# Mutating a minibinder against a Halomonas tail assembly chaperone

The target is a tail assembly chaperone from Halomonas, possibly a single domain of it.

Target sequence: MALSLKGRSGDMNESRWFQYDDDTEVLVARWDNPKYTVGLQRFRTVYQEKRNRLLKEAEADGRLRFTDDMAEVDDDEQTEVEAQSALMARHILLDMRTPGRDDGKVMIDGEPCDYTIDLGETLLEMNVELFVWVIQKAQELQRDAFSLAEGAEKKPSKSSAGKSSGGRKKSTMPSRSS

Starting binder: MSEEERRREIFKELAKFFMKLFELKRSGNHEGYDEAFEELMEFAKDNGIDPEAVIKFLDILIEIYVN

All structures and binding outcomes here are computed predictions, untested by experiment.

Mutant 1. We begin with E4->V and I60->S. Binder E4, in helix 1, rests against target T122, while I60, in helix 3, lies on target V132 and I135. The takeaway for this pair is that predicted binding deteriorates, so the starting design stays. The binder shifts, V4 meets target M126, and S60 keeps I135 but not V132. Serine is probably too small and polar for that hydrophobic patch, though either mutation could be responsible.

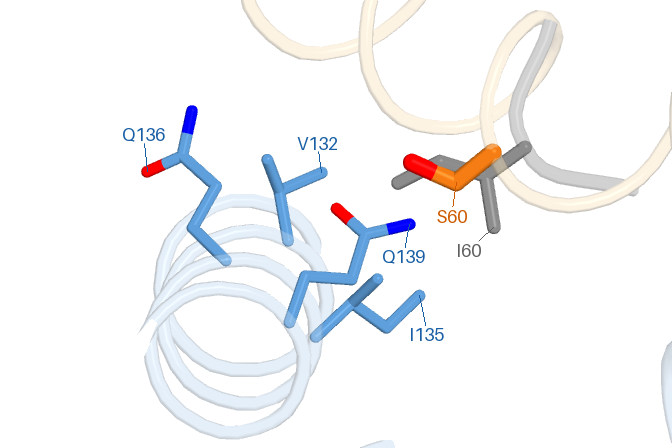
Binder I60->S, with the old side chain in gray, the new one in orange, and target V132, I135, Q136 and Q139 in blue. These views use one predicted model apiece and draw its polar contacts as dashes; a bond that most other predictions lack is treated as absent in the text.

Mutant 2. L61->H replaces a helix 3 leucine that sits against target V81 and F131. The predicted outcome is a less stable complex, and the mutation is dropped. H61 loses both partners and only grazes target Q84, while binder A53 and K56 come away from target E129 and V132. A polar, flat ring seems a poor substitute for leucine between these nonpolar side chains.

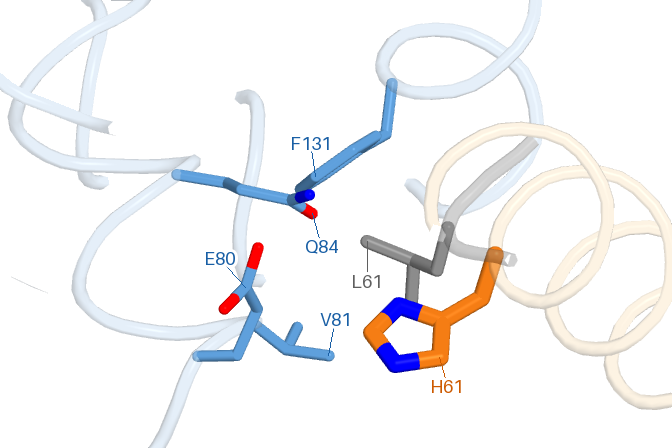
Binder L61->H with target E80, V81, Q84 and F131.

Mutant 3. K16->M changes a helix 1 lysine that touches target V73, and I60->W enlarges the residue lying on target V132 and I135. With both on the binder, predicted binding is far down against the starting design, and neither is kept. The binder cannot be placed reliably, so there are no new contacts to read. Tryptophan may be too bulky here, but this pair alone cannot establish that.

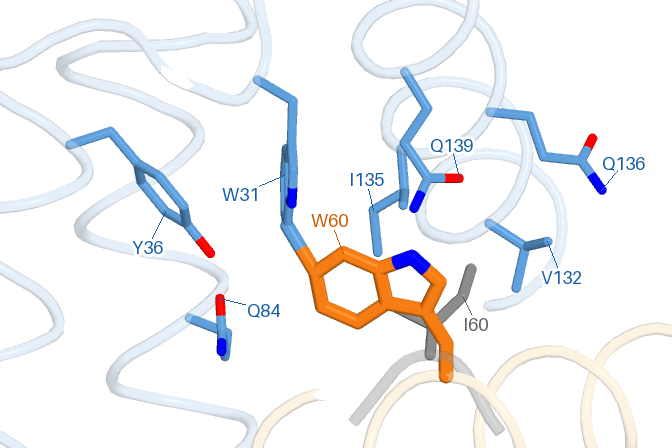
Binder I60->W with target residues including W31, Y36, V132 and I135.

Mutant 4. L14->E puts a charge in helix 1, where the leucine only brushes target V128. It is worth a look because it impairs predicted binding despite that marginal contact, so L14 stays. E14 still brushes V128, but the binder moves: its R8 loses a salt bridge to target E125, and its F57 and L61 leave target V81 and F131, respectively. The leucine may help hold the binder's helices in position, which would let it matter indirectly.

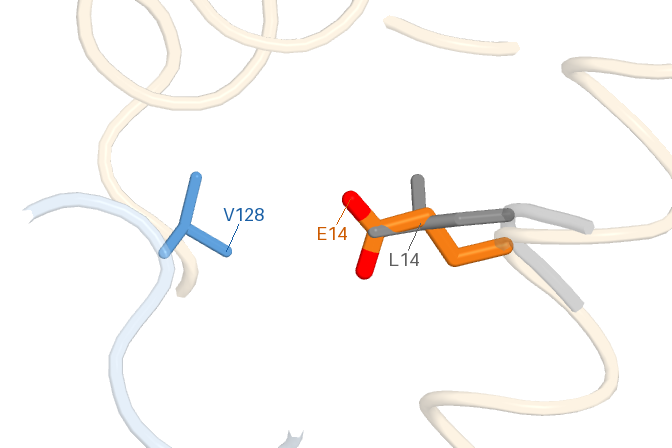
Binder L14->E beside target V128.

Mutant 5. Y65->F removes the hydroxyl from a ring near the end of helix 3 that leans on target E80. The prediction is that it strengthens binding, making this the best design so far. F65 keeps E80 and adds target F43 and Y47, and elsewhere binder E4, M19 and R26 gain contacts. Without a hydroxyl that needs water or a hydrogen-bond partner, the ring probably settles more easily among the target's aromatic residues.

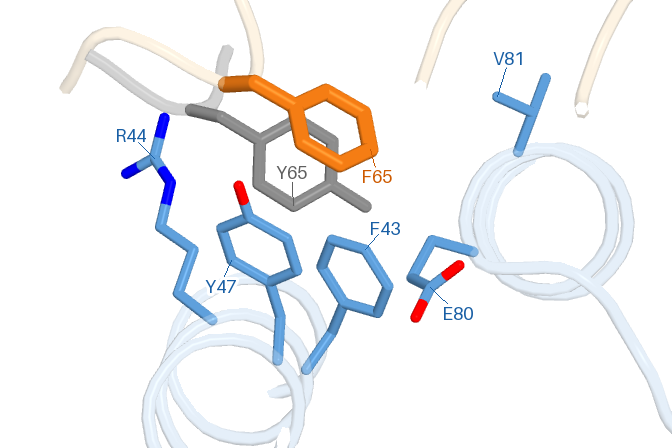
Binder Y65->F with target F43, R44, Y47, E80 and V81.

Mutant 6. F11->W and I64->E come next. Binder F11, in helix 1, nestles among target V81, E82, E125 and F131; I64, in helix 3, touches target W31 and Q84 and hydrogen-bonds through its backbone to R44. In the modelled complex, this mutant binds far less favorably than the best design so far and is discarded. W11 keeps its neighbors except E82, while E64 trades its former contacts for a hydrogen bond to W31. Putting a charge where isoleucine covered an aromatic ring is a plausible cost, although the larger W11 may contribute.

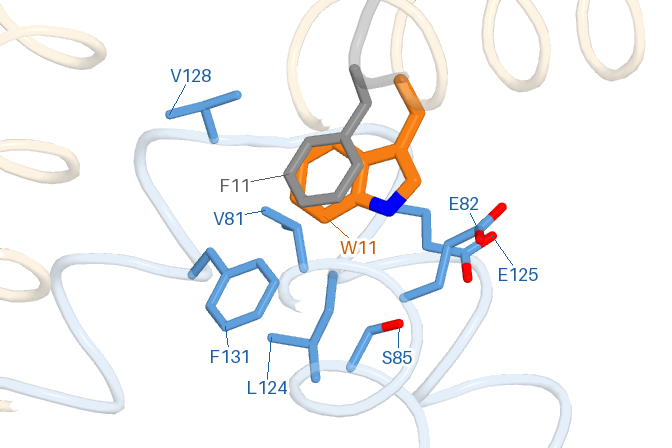
Binder F11->W with target residues including V81, E82, E125 and F131.

Mutant 7. A15->Q lengthens a helix 1 alanine tucked against target T79 and V81, and F65->H alters the ring that touches target F43, Y47 and E80. The takeaway here is that predicted binding deteriorates sharply, so both are dropped. Q15 and H65 each hydrogen-bond to E80, and Q15 also bonds to the V81 backbone, but the binder shifts and H65 loses F43. New hydrogen bonds need not repay the cost of stripping water from polar groups. Crowding at position 15 and weaker hydrophobic contact at 65 are both possible causes.

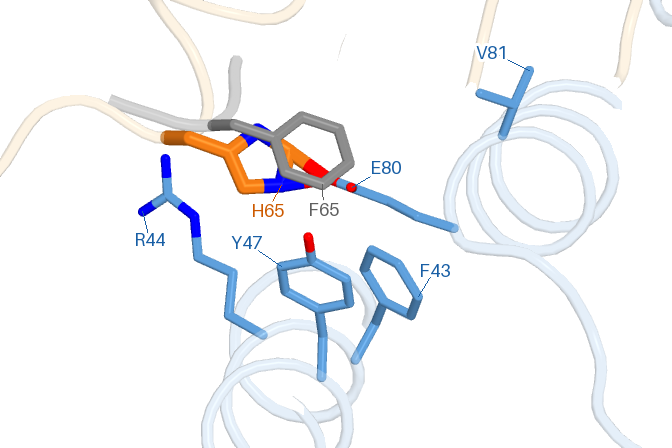
Binder F65->H with target F43, R44, Y47, E80 and V81.

Mutant 8. R8->L replaces a helix 1 arginine that touches and hydrogen-bonds to target T122, and D50->N neutralizes a loop residue just within reach of target E129. The computed outcome is a more stable complex, and both mutations join F65 in the best design so far. L8 lies against target M126, N50 remains at the edge of E129, and binder R26 gains a salt bridge to target E80. Leucine may suit the nonpolar methionine, and asparagine may ease repulsion from the glutamate, but their contributions cannot be separated.

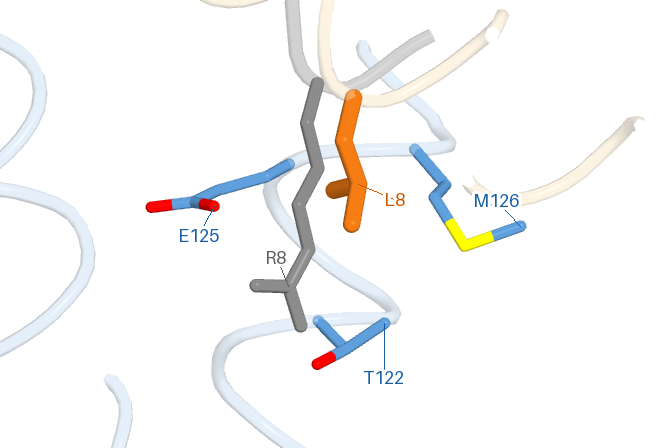
Binder R8->L with target T122, E125 and M126.

Mutant 9. F11->W returns, now with F65->E. At this stage binder F11 touches target V81, E125 and F131, and F65 touches target L40, F43, E80 and Q84. This pair sends predicted binding far below the best design so far, so both phenylalanines stay. No dependable arrangement of the complex emerges. Glutamate would plausibly be unwelcome beside nonpolar L40 and F43 and acidic E80, though W11 may share the blame.

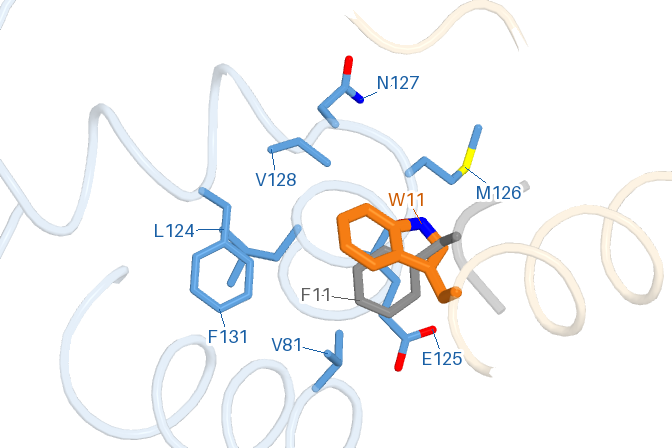
Binder F11->W with target residues including V81, E125, V128 and F131.

Mutant 10. I60->W is now tried alone, replacing an isoleucine that rests on target I135. It deserves a look because it severely impairs predicted binding with no second mutation involved, and I60 is retained. Again the binder's placement is too uncertain for contacts to explain the result. Taken with the serine in mutant 1, this suggests that the site prefers a medium-sized hydrophobic side chain.

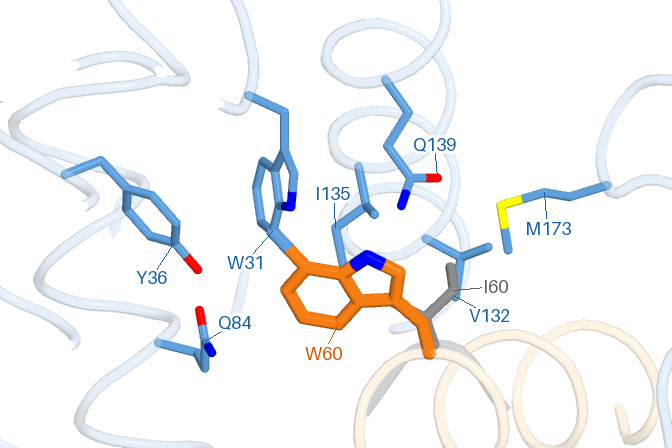
Binder I60->W with target residues including W31, Y36, Q84, V132 and I135.

Mutant 11. L24->Y changes a helix 1 residue with no consistent target contact, and F57->L shrinks a helix 3 residue set against target V81, V128, F131 and V132. The expectation from the model is stronger binding, and both are carried forward in the new best design so far. L57 keeps all those partners but V81, Y24 skims target T67 and D68, and binder F11 regains target E82. Leucine may fit the patch more comfortably, or tyrosine may help at the rim; the pair does not tell us which.

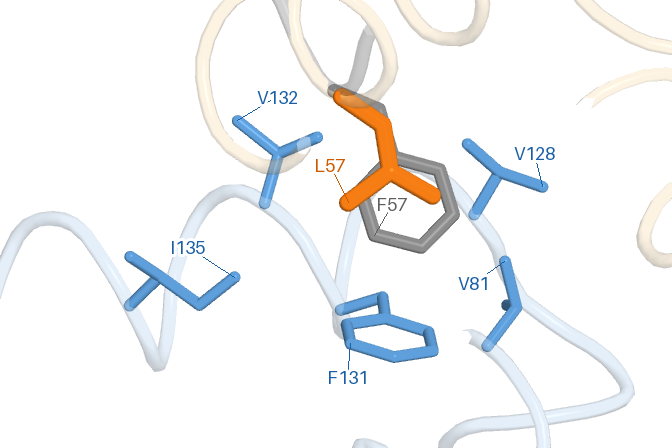
Binder F57->L with target V81, V128, F131, V132 and I135.

Mutant 12. M19->Q puts an amide in helix 1, where methionine touches target A71 and V73. In the modelled complex, this mutant binds about as favorably as the best design so far, which keeps M19. Q19 holds on to V73 and forms hydrogen bonds with target Y47 and E80. These bonds may roughly offset the cost of burying a polar group, so this mixed surface seems to accept either chemistry.

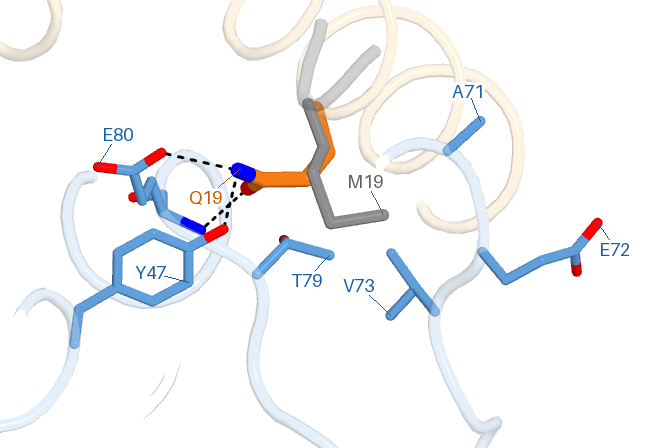
Binder M19->Q with target residues including Y47, A71, V73 and E80.

Mutant 13. L14->M alters the leucine that lightly touches target V128, and L57->D alters the one lying on target V128, F131 and V132. The takeaway is a steep fall in predicted binding, and neither mutation is kept. The binder shifts, M14 has no lasting target contact, and D57 retains only V128. Binder R7 also leaves target M126, and F11 leaves target F131. A short, charged aspartate in a hydrophobic patch is the likelier culprit, although it is not tested alone.

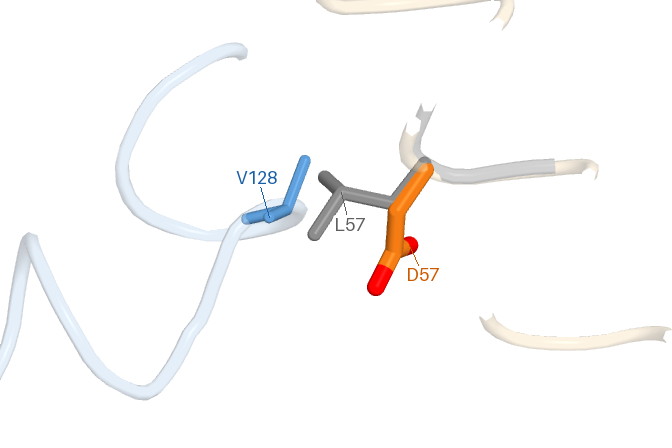
Binder L57->D beside target V128, with the old binder laid onto the new pose.

Mutant 14. V54->F and K56->Q both fall in helix 3, where the valine grazes target V128 and the lysine lies along target V132. The predicted outcome is a destabilized complex, so the pair is set aside. Both new residues keep those same contacts, but binder A15, M19 and R26 lose their packing against target V81, A71 and R51, respectively. The local contacts do not explain the loss; perhaps the bulkier F54 nudges helix 1.

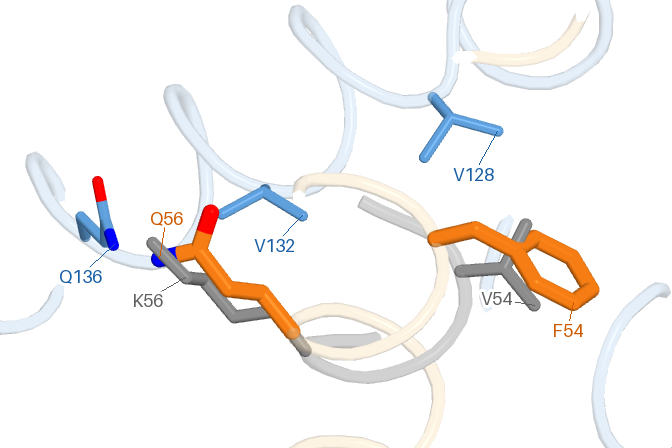
Binder V54->F and K56->Q with target V128, V132 and Q136.

Mutant 15. L57->P changes only the helix 3 leucine that covers target V128, F131 and V132. With proline on the binder, predicted binding is far down against the best design so far, and L57 stays. P57 touches only V128, and binder F11 loses target F131. Gains elsewhere, including a hydrogen bond from binder Y24 to target D68, do not compensate. Like aspartate, proline probably leaves the patch underfilled, and its lack of a backbone NH may also distort the helix.

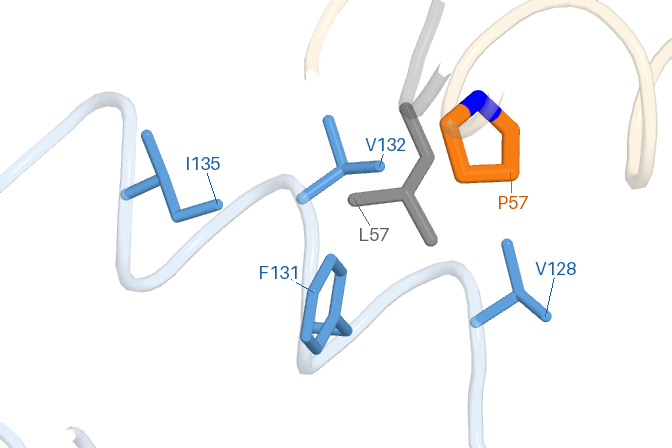
Binder L57->P with target V128, F131, V132 and I135.

The best design overall is mutant 11, which carries R8->L, L24->Y, D50->N, F57->L and Y65->F. It is predicted to bind far better than the starting design, and its interface is modelled with confidence.

Final binder: MSEEERRLEIFKELAKFFMKLFEYKRSGNHEGYDEAFEELMEFAKDNGINPEAVIKLLDILIEIFVN

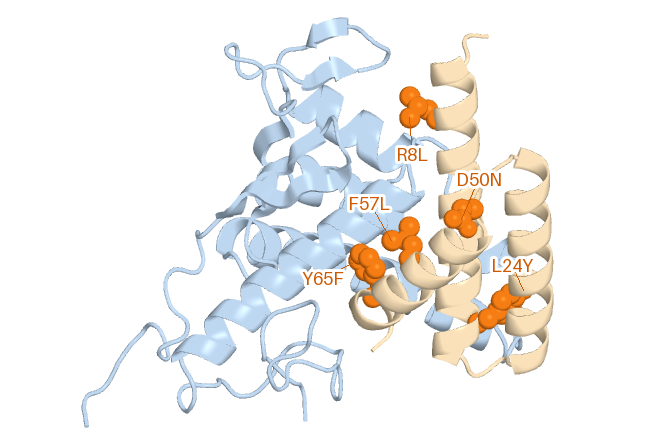
The whole final complex, with the target in pale blue, the binder in pale orange, and side chains that differ from the start as orange spheres.

For this target, the predictions favor a largely hydrophobic face built from binder helices 1 and 3. On helix 3, they favor medium-sized aliphatic side chains: L57 on target V128, F131 and V132, I60 on target I135, L61 on target V81 and Q84, and I64 on target W31 and L40. At binder position 65, beside target L40, F43 and E80, phenylalanine is preferred to tyrosine, the only gain traced to a single mutation.

On helix 1, the favored design keeps F11 against target V81 and F131, a small A15 against target T79 and V81, and a nonpolar L14 that may play a supporting role. Position 19 accepts methionine or glutamine. Polar contacts complete the interface, with binder R7 hydrogen-bonding to target M126 and N127, and binder E23 and R26 forming salt bridges to target R51 and E80, respectively. The predicted benefits of binder L8 with N50, and of Y24 with L57, are established only as pairs.

The predictions argue most directly against glutamate at binder position 14, proline at 57, tryptophan at 60 and histidine at 61. Paired mutations also cast doubt on polar or charged side chains at 57, 60, 64 and 65, and on extra bulk at 11, 15 and 54. Overall, they favor well-fitted nonpolar contact on intact helices over hydrogen bonds gained at its expense.